User: The target is a bacterial polynucleotide kinase.

Target sequence: MFRSLRQAFSGKKPDVRVPHAKGLPLTDREQFGEEAESAQWIGVDLDGTLAEAVPWQGFEHIGKPVPNMVKRLRIWLEMGYRVKIVTARAQNPEEAIPPIKAWLTKNDLPELEITNAKDMDMIELWDDRCVQVVPNTGNPVGPNPEPYRRT

Starting nanobody sequence: EVQLVESGGGLVQPGGSLTLSCAASGFTFWDRAMAWYRQAPGKKRELVAGIGMWGTTPYADSVKGRFTISRDNAKNSVYLQMNSLRAEDTAVYYCAAGDGYRIRYESDYDYWGQGTLVTVSS

Expert: All structures and binding outcomes here are predicted from models of the complex, not measured.

User: Numbering each chain sequentially, what does W54F do in the nanobody's CDR2?

Expert: Computed binding drops sharply. Binder Trp54 rests against Arg74 and Glu78 on a target helix and shares a backbone hydrogen bond with Glu78. With phenylalanine, the nanobody has no reliable placement, which suggests that a smaller, nonpolar ring cannot stand in for the indole.

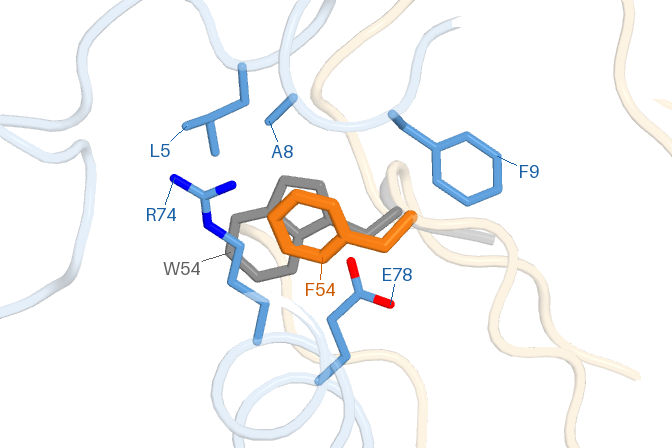
W54F, with the old side chain in gray, the new one in orange and target residues, including Arg74 and Glu78, in blue. These views use one predicted model apiece and draw its polar contacts as dashes; some don't hold up in repeat predictions, and the text doesn't count them.

User: What about W54Y?

Expert: This is also computed to be strongly unfavorable. Tyrosine offers a ring and a hydrogen bond donor, yet the binding mode becomes uncertain. Tryptophan's broader shape may be what suits the long side chains of target Arg74 and Glu78.

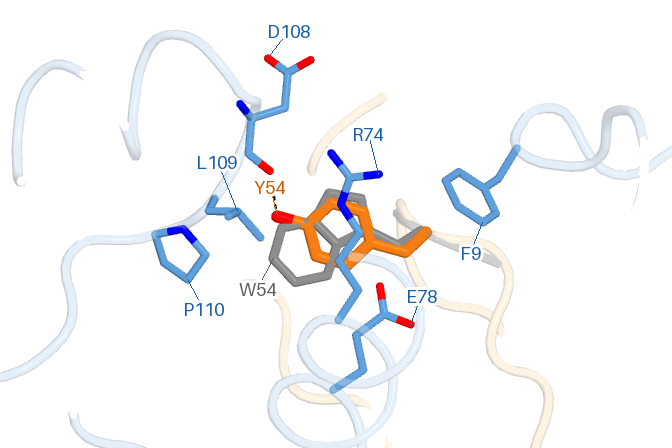
W54Y, shown with target residues including Arg74, Glu78 and Asp108.

User: And W54Q?

Expert: Computed binding falls far below that of the start. Glutamine can donate hydrogen bonds but has no ring to lay against the target helix, and no convincing complex emerges.

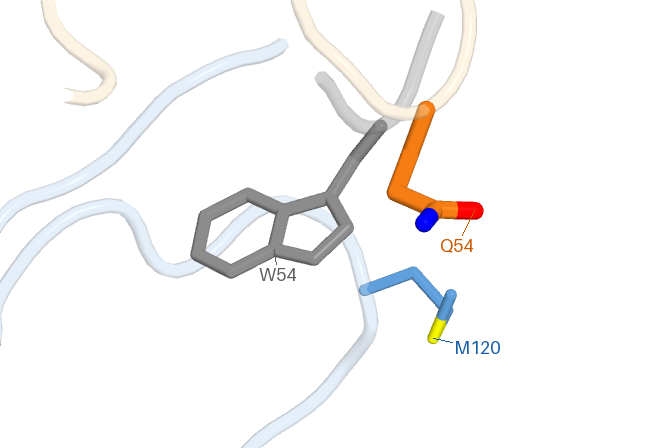
W54Q, shown with target Met120.

User: How does W54Q+G55Y fare?

Expert: The pair is computed to be very unfavorable. Binder Gly55 only grazes target Glu78, and placing an aromatic ring there does not make up for losing Trp54. The placement is unreliable, and Tyr55's own effect cannot be separated out.

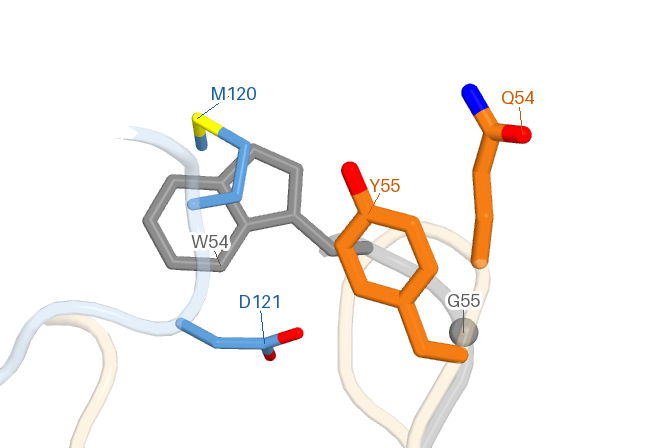
W54Q+G55Y, shown with target Met120 and Asp121.

User: What happens with D108R in the binder's CDR3?

Expert: Computed binding goes down steeply. Binder Asp108 has no lasting contact with the target, yet reversing its charge leaves the docking uncertain. The contacts do not explain this loss.

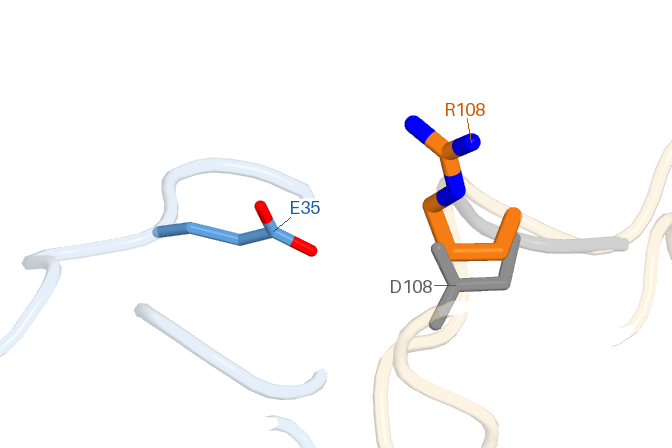
Binder substitution D108R, shown with target Glu35.

User: What does R102F do in the same loop?

Expert: It causes a large fall in computed binding. Binder Arg102 merely brushes target Leu77 and Glu78, but the phenylalanine variant cannot be placed with confidence. Such light contacts do not account for the size of the effect.

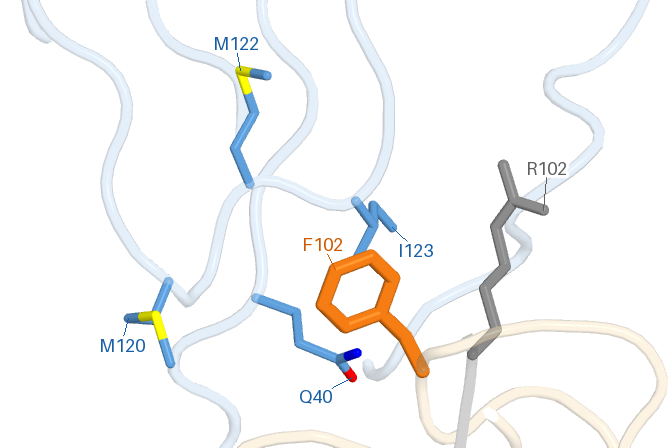
R102F, shown with target Gln40, Met120, Met122 and Ile123.

User: And Y101N, next to it?

Expert: That is computed to be highly unfavorable, so the start remains the best design so far. Binder Tyr101 lies against target Leu77, Glu78 and Pro110. Asparagine is probably too short to reach across that partly hydrophobic patch, and it gives no dependable pose.

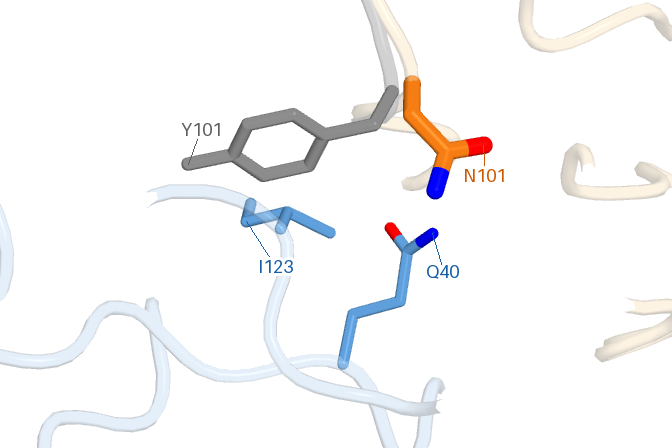
Y101N, shown with target Gln40 and Ile123.

User: What comes of D99K+Y101R, both in CDR3?

Expert: Computed binding goes up, making this the best design so far. Binder Asp99 lightly touches target Gly11 and Lys12, whereas Lys99 has no regular partner. The nanobody shifts, and Arg101 keeps only the tyrosine's contact with target Pro110. This round alone cannot assign the gain to either substitution.

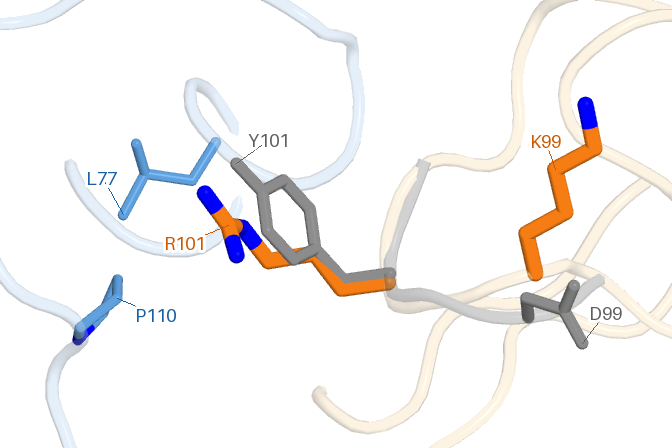
D99K+Y101R, shown with target Leu77 and Pro110.

User: From that design, what does R101Y do?

Expert: Computed binding rises again, and this becomes the best design so far. The restored Tyr101 covers target Leu77 and Glu78 as well as Pro110, suggesting that a flat ring fits the patch better than arginine. The pose moves, and binder Trp54 gives up a contact with target Leu77.

Only D99K now distinguishes the design from the start, so it is computed to be favorable by itself. Its contacts do not show why, although added positive charge may suit this acidic region of the target.

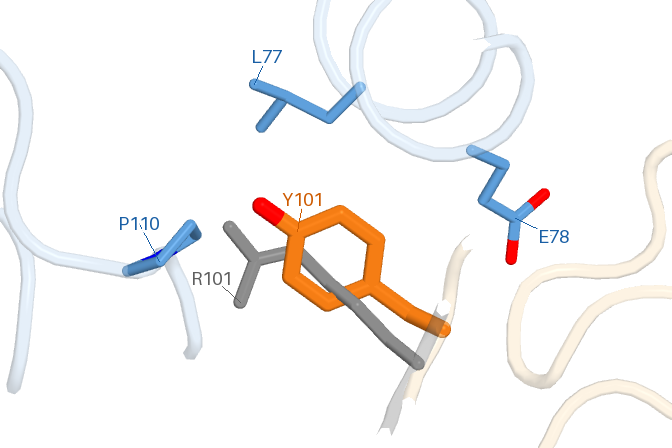
R101Y, shown with target Leu77, Glu78 and Pro110.

User: How does R102L compare?

Expert: Computed binding is essentially unchanged, and Arg102 stays. In the best design so far, this arginine forms a salt bridge with target Glu34 and leans on Gly80. Leucine only skims target Arg29, Leu77, Glu78 and Gly80.

As the nanobody repositions, its Trp54 meets target Leu77, its Arg104 meets target Glu30, and its Tyr105 hydrogen bonds to the Glu30 backbone. These gains may offset the lost salt bridge.

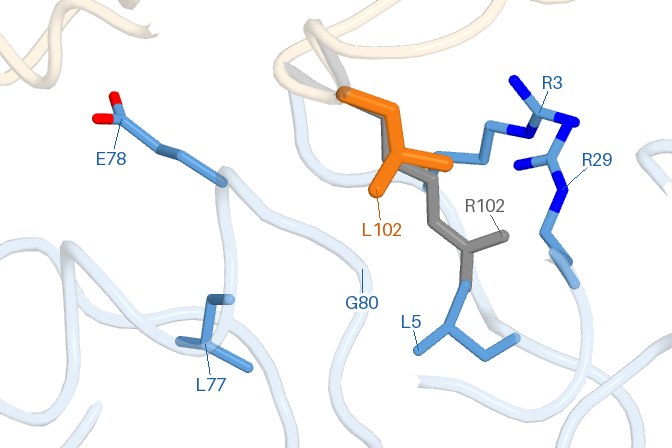
R102L, shown with target residues including Arg29, Leu77, Glu78 and Gly80.

User: What about G55T+Y101Q, which changes both CDR2 and CDR3?

Expert: Computed binding declines heavily, with no trustworthy pose. Glutamine removes the ring that covers target Leu77, Glu78 and Pro110, while threonine adds a branched side chain where glycine sits close to target Glu78. Lost packing, crowding or both could be responsible.

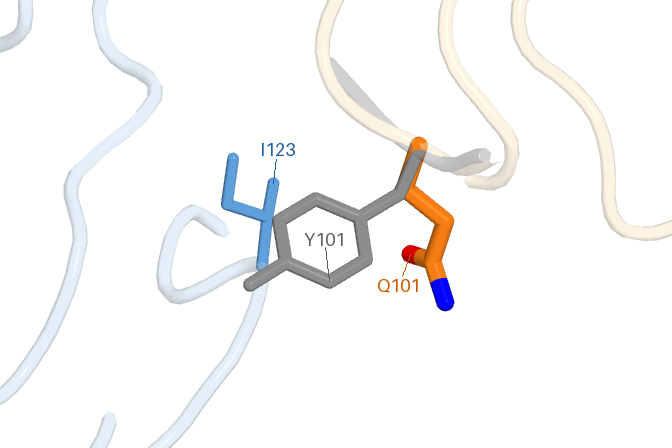
The Y101Q substitution, shown with target Ile123.

User: What is the effect of W54K?

Expert: It is computed to be strongly unfavorable. Lysine could in principle pair with target Glu78, but the model finds no secure arrangement. Positive charge apparently cannot replace the tryptophan's packing against target Arg74 and Glu78.

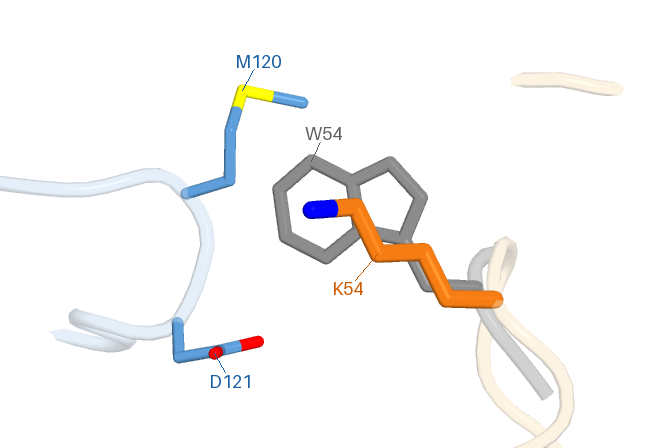
W54K, shown with target Met120 and Asp121.

User: And P58Y in CDR2?

Expert: Computed binding goes up, so Tyr58 joins Lys99 in the best design so far. Both proline and tyrosine sit against target Met79, but an aromatic ring may give the methionine's sulfur and methyl group a better surface. The pose also adjusts, bringing binder Tyr105 onto target Gly80, so some of the benefit could be indirect.

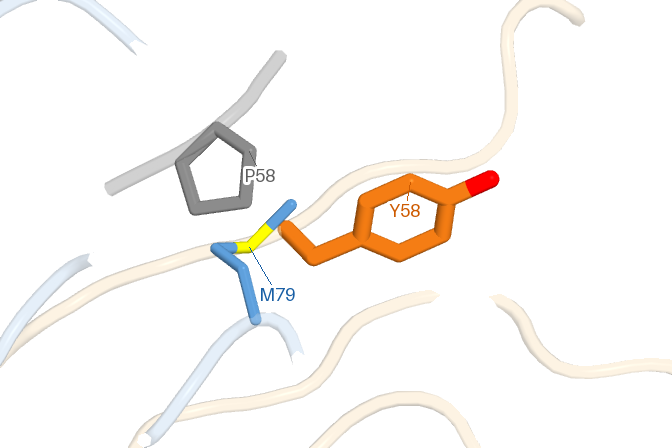
P58Y, shown with target Met79.

User: How does M53H+W54H turn out?

Expert: Computed binding goes down, though less severely than with the earlier Trp54 replacements, and the pair is not kept. Both positions retain their backbone hydrogen bonds with target Glu78, and His54 still lies against Arg74 and Glu78. Both histidines add hydrogen bonds to target Asp108, and His54 adds one to target Arg74.

These new polar contacts may not repay the loss of the larger ring, but neither substitution is tested alone.

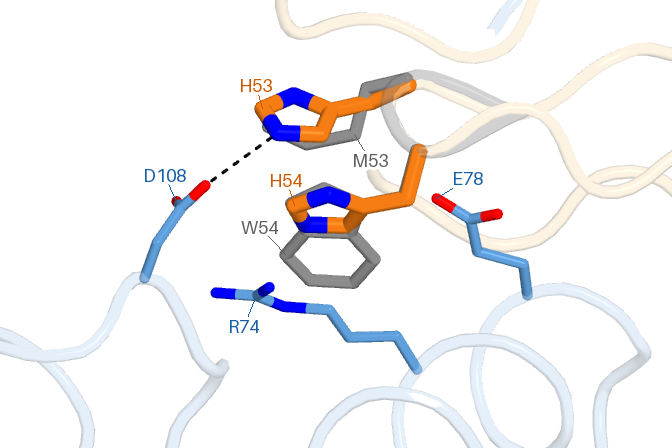
M53H+W54H, shown with target Arg74, Glu78 and Asp108.

User: What does M53K do?

Expert: It is computed to be favorable and is carried forward. Binder Lys53 preserves the methionine's backbone hydrogen bond with target Glu78 and adds a salt bridge to Asp108 in a target loop. That charge pair is the likely source of the gain, and it comes with binder Trp54 still in place.

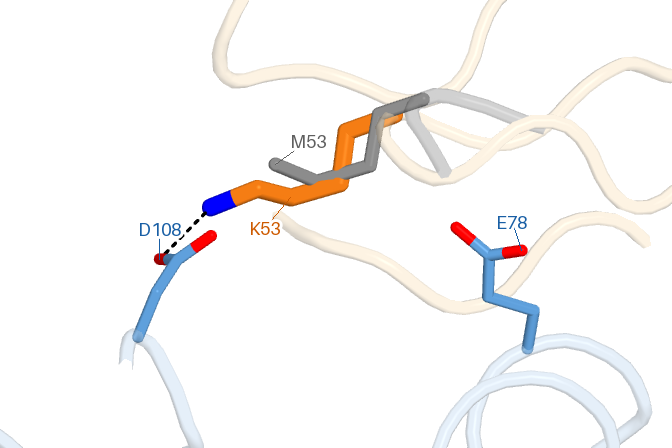
M53K, shown with target Glu78 and Asp108.

User: What about T56K in the same loop?

Expert: Computed binding plunges, so Thr56 stays. This threonine hydrogen bonds to target Glu78 through both backbone and side chain, and nestles against Glu78 and Met79. The lysine variant has no clear binding mode, plausibly because a long, flexible side chain cannot reproduce that close fit.

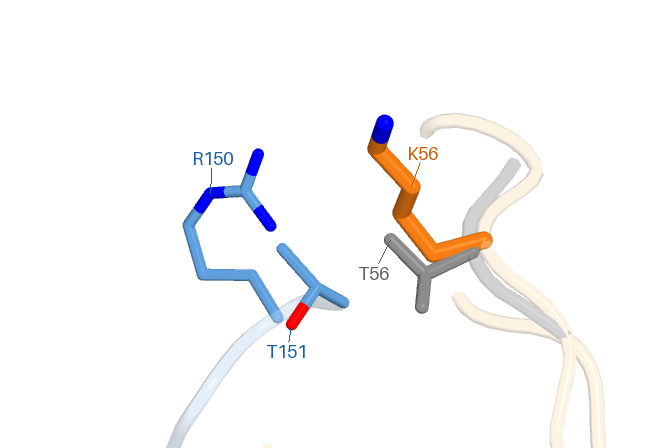
T56K, shown with target Arg150 and Thr151.

User: Which design is best overall?

Expert: It is the start with M53K+P58Y+D99K. Its computed binding is far above that of the start, and its interface is predicted with confidence.

Its sequence: EVQLVESGGGLVQPGGSLTLSCAASGFTFWDRAMAWYRQAPGKKRELVAGIGKWGTTYYADSVKGRFTISRDNAKNSVYLQMNSLRAEDTAVYYCAAGKGYRIRYESDYDYWGQGTLVTVSS

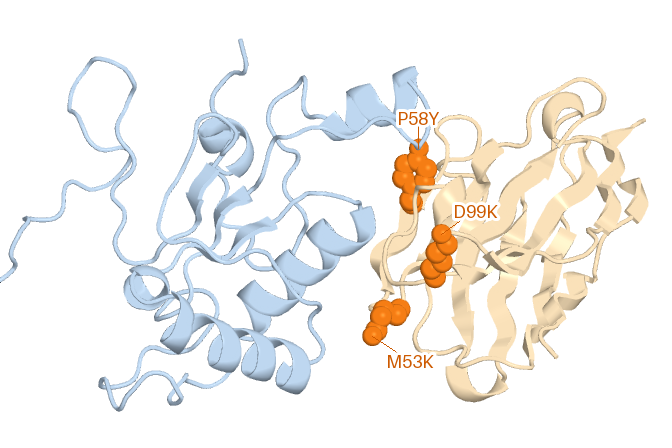
The whole final complex, with the target in pale blue, the binder in pale orange and the side chains of M53K+P58Y+D99K as orange spheres.

User: What does this target want from a binder?

Expert: The predictions favor a grip on the target helix carrying Arg74, Leu77, Glu78 and Met79. Glu78 is the hub, making backbone hydrogen bonds with binder Lys53, Trp54, Thr56 and Ile103.

In CDR2, they favor lysine at 53 to pair with target Asp108, tryptophan's broad ring at 54 against the helix, compact threonine at 56 to hydrogen bond with target Glu78, and tyrosine at 58 on target Met79.

In CDR3, they favor tyrosine at 101 over target Leu77 and Pro110, and lysine over aspartate at 99 despite its lack of steady contact. Binder Arg104 forms a salt bridge with target Glu30, and binder residues 105 to 107 reach target Glu34, although no round tests these positions or Ile103.

The predictions argue against replacing binder Trp54, putting lysine at 56, placing a small polar residue at 101, and making R102F or D108R. Added positive charge is computed to help only at particular positions, and the best design gains it while keeping Trp54, Thr56 and Tyr101.